Interviewer: What chemical problem does this site pose?

Designer: The target is a DUF3303 domain-containing protein from Actinomycetes, and the site mixes acidic and other polar side chains with aromatic rings and a proline. An antibody has to cover nonpolar surface while compensating charged groups for the water they lose. All structures and binding outcomes here are computed predictions, not measurements.

Interviewer: The target sequence is: MKYVISWLAKPSLGEAEIARSLQVFGKWTPSETVTFEQFLGRADARGGFAVVTTDDVNAVVRDMAIFGTWFDMDVVPVVEVGDLAAISGEALAFIASVG

The starting antibody Fv is: VH: QVQLVQSGAEVKKPGASVKVSCKASGYTFTKHEMHWVRQAPGQGLEWMGRIIIVIDYTKYAPRLQDRVTMTRDTSTSTVYMELSSLRSEDTAVYYCARGQVTDDDSDYGFAYWGQGTTVTVSS VL: DVVMTQSPLSLPVTLGQPASISCKSSQSVLSSSGINYLNWFQQRPGQSPRRLIYKASNRASGVPDRFSGSGSGTDFTLKISRVEAEDVGVYYCMQSLHSPRTFGQGTRLEIK

Folding the sequences together gives this model.
Amino acid sequence: MKYVISWLAKPSLGEAEIARSLQVFGKWTPSETVTFEQFLGRADARGGFAVVTTDDVNAVVRDMAIFGTWFDMDVVPVVEVGDLAAISGEALAFIASVG
Amino acid sequence: QVQLVQSGAEVKKPGASVKVSCKASGYTFTKHEMHWVRQAPGQGLEWMGRIIIVIDYTKYAPRLQDRVTMTRDTSTSTVYMELSSLRSEDTAVYYCARGQVTDDDSDYGFAYWGQGTTVTVSS
Amino acid sequence: DVVMTQSPLSLPVTLGQPASISCKSSQSVLSSSGINYLNWFQQRPGQSPRRLIYKASNRASGVPDRFSGSGSGTDFTLKISRVEAEDVGVYYCMQSLHSPRTFGQGTRLEIK
């Protein structure tokens, strides 16, 4: 399963909380079962984005639990756009058949 | 098609260093990991470490972590493995192998391997 | 380190007969998400390793259906239903759940 992860620093974070989060990130390591495709910081320095793939969803949950202390974490499972288009066409056909 | 092409054979003396290259083609280099595995003559396979290309993160086997360095050059789609303070026990064939694929989960265990690079350490 | 123990280490087989290779891990390779991170490789003489099986039981693309994998947790088996001449080589299991990733010692398959 592929996930798009985004995070945004909580509005109440001060210098001490930011420094602590960087210290934790400096010690953090990727899970053996998770592959990274992208890992990007926001240009406004308020957060970032990752694109990861894994069948070990609990590895993702662990990382969300760690960084959720400082960040509002969004995790969205995603599919390829071509697959989504095909599924959407099937859904529309079913909807049209109701009647 | 995916290809991993490694640098040529090396002969080294004990105490020297060796740097083996692995040039990747046929896929998006930054979307994957690269692993290194070695095989001493007549012996089995030993995992040496991995590099996650997009984040430049490395993890090495504990037995080798003081002597091995893995780097990448995204402009040439090339990964390097350097092993220092060579010993006769480091004589082996060194392979690069592509790790997990983000869009093809069937690649959990090294679907693509380089041709191997023979490193001989002799006095 | 997770120790992967293969048996037998040497496996002479009559052409056309089945073959079976055991792989046991010193720790479970079954993740909390229910996935066995266990792989099988074939290395023919003079060649790089070739992946046969991933996630304990899934055949890699292009691998003949005479190869099958089974098992869970700590005990795994690779089977070849009918050995062919091109199956000669060394077979390795590898776990990819725990760091460092570790291989079994290898099983040399030969036609007798």

We call its heavy chain HC and its light chain LC, numbering each sequentially. Does HC T102A, in CDR-H3, gain or lose affinity relative to the start?

Designer: Neither, according to the prediction. The threonine rests against target T35 and E37, and its backbone hydrogen-bonds to target T53. Alanine, lacking the hydroxyl and a methyl group, only grazes T53, so those contacts seem to contribute little. The start remains the working design, the best so far and the basis for the next trial.

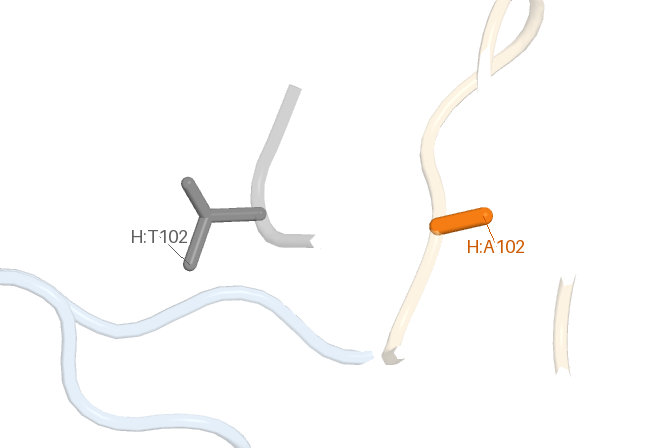
HC T102A with the old binder overlaid on the new pose, the old side chain gray and the new orange; target residues, blue in other close-ups, are too distant to be drawn. Here and below, any dashes link polar atoms that lie close in one sampled model; the text follows the consensus of the predictions, so the two can differ.

Interviewer: Does LC S31R, in CDR-L1, damage the interface?

Designer: Yes, predicted binding suffers. The serine makes only glancing contact with target D56. An arginine near an aspartate sounds attractive, but this variant cannot be placed reliably, so contacts don't explain the loss. We keep serine.

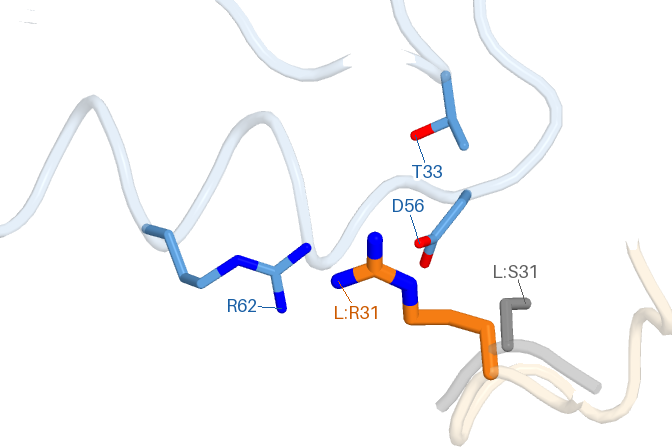
LC S31R, with target T33, D56 and R62.

Interviewer: Would HC Y57I, in CDR-H2, hurt the binder's grip?

Designer: No, binding is expected to hold steady. Tyrosine lies against target T29 and P30, and isoleucine covers both and also reaches W28. Elsewhere, some contacts form and others disappear. Either nonpolar surface appears adequate for this loop, and the working design keeps tyrosine.

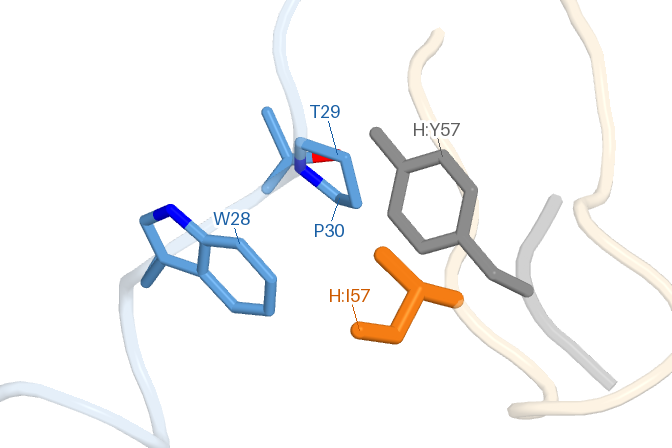
HC Y57I, with target W28, T29 and P30.

Interviewer: What's the effect of LC S32G, in CDR-L1?

Designer: Neutral, as modelled. Serine hydrogen-bonds to N58 in a target helix, while glycine, with no side chain, hardly reaches it. Meanwhile HC D103 gains a hydrogen bond to the backbone of target M1 but approaches the like charge of target D55. The lost bond may be worth little, or the shifts may cancel. Serine stays.

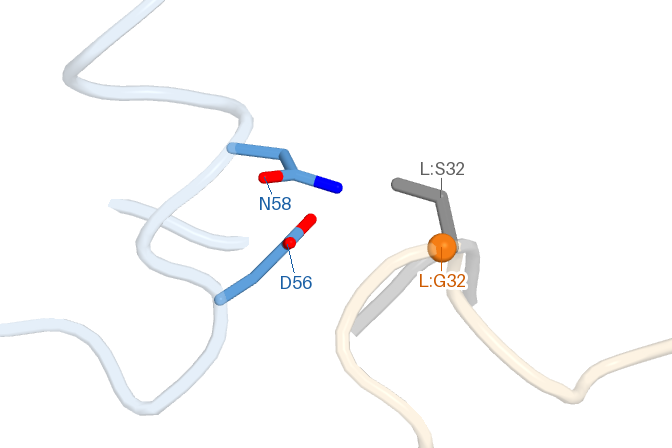
LC S32G, with target D56 and N58.

Interviewer: How does HC I55M, in CDR-H2, look for binding?

Designer: Promising: predicted binding improves. Isoleucine contacts only target F39, whereas methionine nestles against W28, P30, F36 and F39. It is longer, unbranched and flexible, with a polarizable sulfur that suits aromatic rings, so it probably fits this nonpolar patch more fully. HC I55M enters the working design.

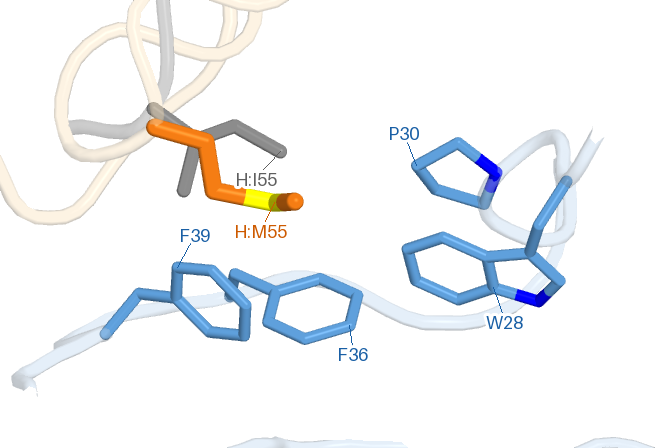
HC I55M, with target W28, P30, F36 and F39.

Interviewer: Against that design, does LC S96R, in CDR-L3, gain or lose affinity?

Designer: It loses predicted affinity. Serine and arginine both merely brush target E32 and T33. The new charge forms no salt bridge, and HC R50 loses its packing against E32. My inference is that the added bulk or charge disturbs an existing arrangement and gives nothing back. We leave it out.

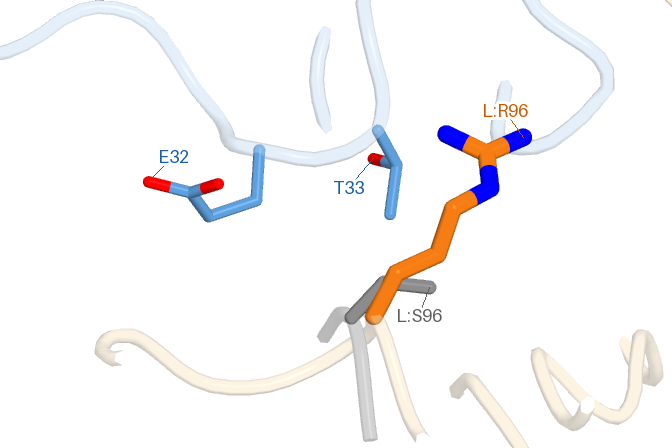
LC S96R, with target E32 and T33.

Interviewer: Does LC R101Y, also in CDR-L3, damage the interface?

Designer: Yes, predicted binding suffers badly. Arginine forms a salt bridge with target E32 and hydrogen-bonds to its backbone. The tyrosine variant has no dependable modelled placement, so its contacts are unknown. A neutral ring cannot supply that salt bridge, however, which is a plausible cause. Arginine stays.

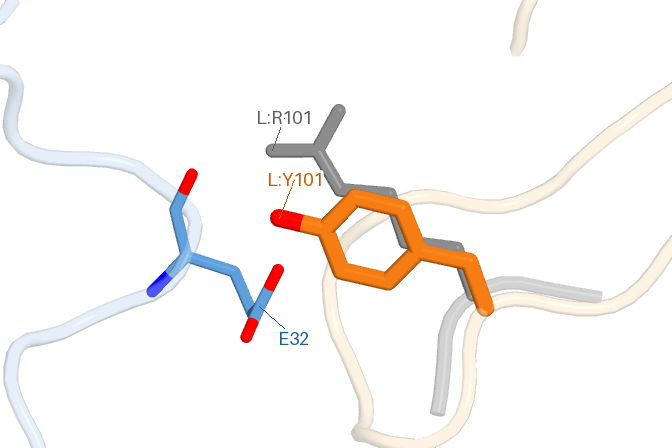
LC R101Y overlaid on the earlier design's pose, with target E32.

Interviewer: Would LC R101K hurt the grip?

Designer: No, computed binding holds steady. Lysine keeps the salt bridge to target E32, though not the backbone hydrogen bond. Elsewhere HC T102 settles against target T53, and HC D103 nears the like-charged target E37. Taken with the tyrosine trial, this suggests that positive charge matters more than arginine's particular shape. The working design is unchanged.

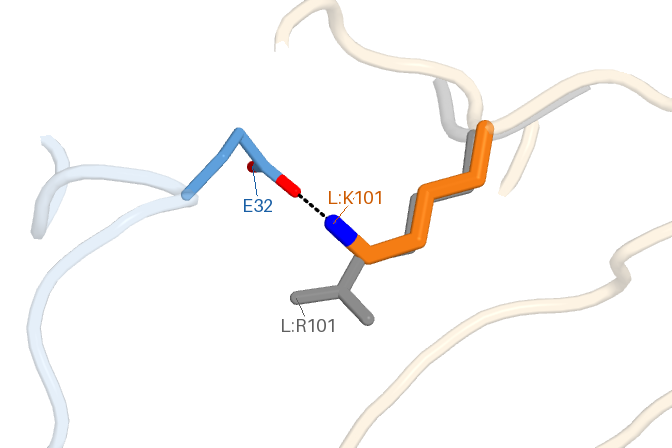
LC R101K, with target E32.

Interviewer: Briefly, what's the effect of HC R50N, in CDR-H2?

Designer: Strongly negative, in the prediction. This arginine also lies against target E32 and forms a salt bridge with it, while hydrogen-bonding to the backbone of target P30. Asparagine is shorter and uncharged, so it probably cannot replace those interactions, although the variant's pose is too uncertain to check. We retain arginine.

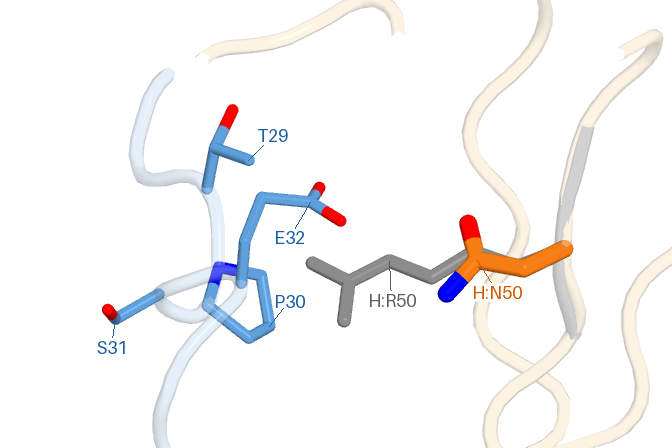
HC R50N overlaid on the earlier design's pose, with target T29, P30, S31 and E32.

Interviewer: How does HC Q100H, in CDR-H3, look?

Designer: Favorable: modelled binding improves. In the working design, glutamine only skims target T35. Histidine lightly touches E32, T33 and T35, too little to explain the gain. It offers hydrogen-bonding groups on a more rigid side chain, but any benefit from that is conjecture. We carry it forward alongside HC I55M.

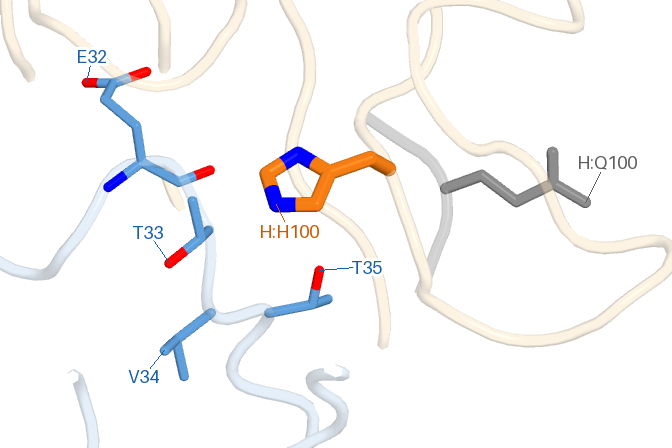
HC Q100H, with target E32, T33, V34 and T35.

Interviewer: Does HC G99Y, next door, gain or lose affinity?

Designer: It gains predicted affinity. Glycine has no consistent contact with the target, and tyrosine only just reaches target E32. The clearer changes are in its neighbors: HC H100 now hydrogen-bonds to target E37 and presses against T53, while HC V101 meets target T33. Replacing a flexible glycine with a bulky residue may hold CDR-H3 in a more suitable shape. HC G99Y joins the working design.

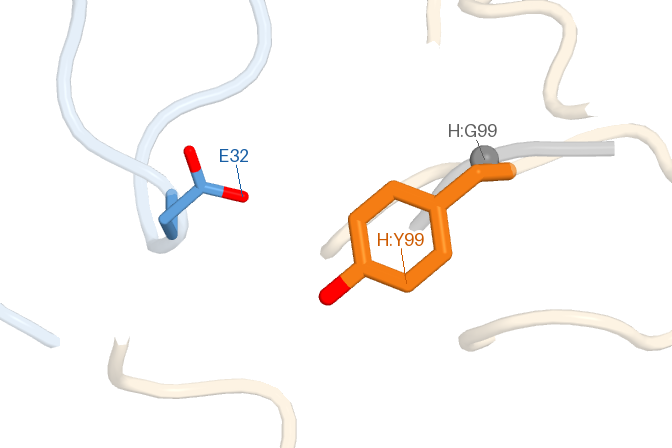
HC G99Y, with target E32.

Interviewer: Does HC V54T, in CDR-H2, damage the interface?

Designer: No, binding is predicted to hold. Valine sits along the target strand at F36, E37 and Q38. Threonine, similar in shape, keeps those contacts and adds a hydrogen bond to the backbone of target F39. That bond may only repay the cost of taking the hydroxyl out of water. Valine stays.

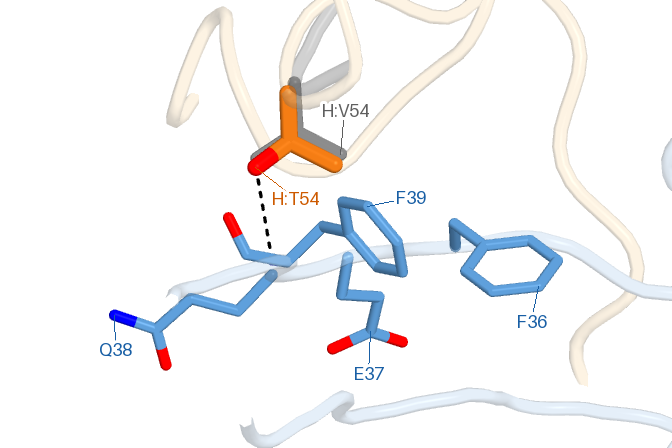
HC V54T, with target F36, E37, Q38 and F39.

Interviewer: Would HC Y99H, back in CDR-H3, weaken the grip?

Designer: No, it is expected to stay about the same. Tyrosine grazes target E32, and histidine grazes E32 and T35. Neither ring engages the target much, which fits the idea that this position supports the loop's shape. The working design keeps tyrosine.

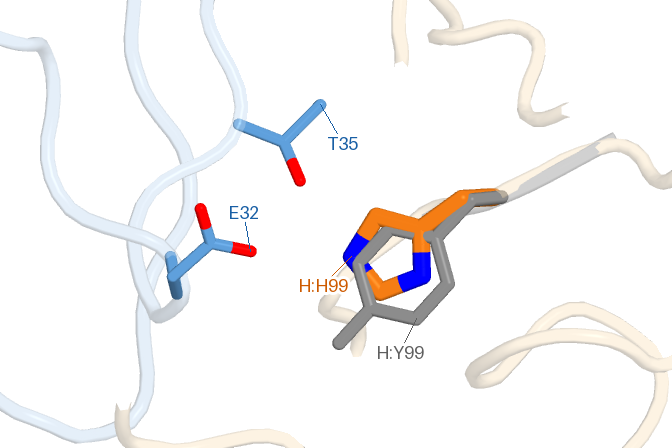
HC Y99H, with target E32 and T35.

Interviewer: What's the effect of HC K31E, in CDR-H1?

Designer: Neutral, by the prediction. The lysine forms a salt bridge with target E37 in the starting model, but in the working design it simply rests against that residue. Glutamate keeps the contact while bringing like charges together. Water may screen the repulsion, though the contacts don't establish that. We keep lysine.

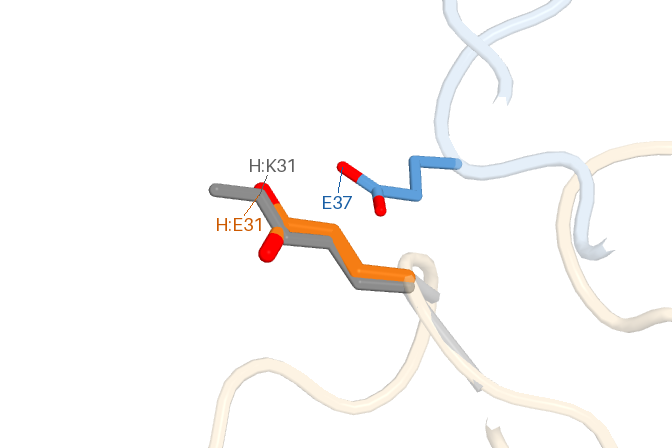
HC K31E, with target E37.

Interviewer: And how does HC K31Q look?

Designer: Unremarkable, with predicted binding unchanged. Glutamine leans on target E37 as lysine does. Positive, negative and neutral side chains all fare alike here, so charge seems unimportant at this position in this design. Lysine remains.

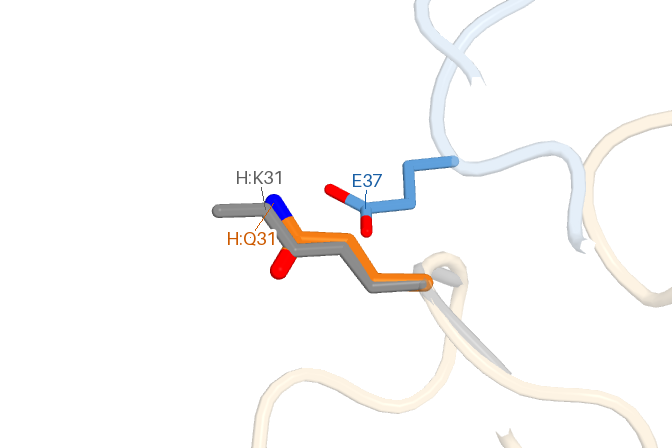
HC K31Q, with target E37.

Interviewer: Which design ranks best overall?

Designer: The one carrying HC I55M+G99Y+Q100H, with LC unchanged. Its predicted binding is far better than that of the start, and confidence in the modelled interface is moderate.

Its sequence is: VH: QVQLVQSGAEVKKPGASVKVSCKASGYTFTKHEMHWVRQAPGQGLEWMGRIIIVMDYTKYAPRLQDRVTMTRDTSTSTVYMELSSLRSEDTAVYYCARYHVTDDDSDYGFAYWGQGTTVTVSS VL: DVVMTQSPLSLPVTLGQPASISCKSSQSVLSSSGINYLNWFQQRPGQSPRRLIYKASNRASGVPDRFSGSGSGTDFTLKISRVEAEDVGVYYCMQSLHSPRTFGQGTRLEIK

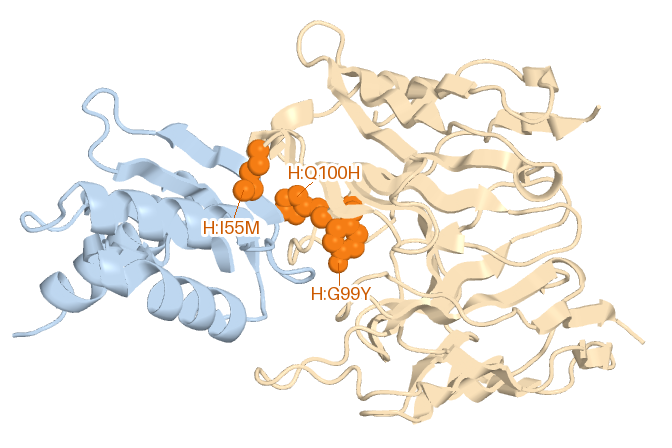
The whole final complex, with the target pale blue, the binder pale orange and the side chains of HC I55M+G99Y+Q100H as orange spheres.

Interviewer: So what does this target want from a binder?

Designer: The predictions favor long, positively charged side chains at HC 50 and LC 101, paired with E32 in the target's loop. Arginine serves at both, and lysine also serves at LC 101. They favor a flexible nonpolar side chain at HC 55, where methionine spans target W28, P30, F36 and F39. In CDR-H3 they favor histidine at HC 100, against the target's strands, with tyrosine or histidine at HC 99 as a likely support. The benefit at HC 99 is seen only with HC H100 already present, so the two may be linked.

Around these, LC S33, Y37 and K55 make polar contacts with the target's stretch from D55 to N58, though no trial tests their worth. HC 31, 54, 57 and 102 and LC 32 tolerate the mutations tried, even when a hydrogen bond comes or goes.

The predictions most strongly disfavor replacing either of target E32's charged partners with the neutral residues tried. They also disfavor swapping the small serines at LC 31 and LC 96 for arginine. Acidic as this site is, positive charge appears to help only where it is placed to pair with a carboxylate.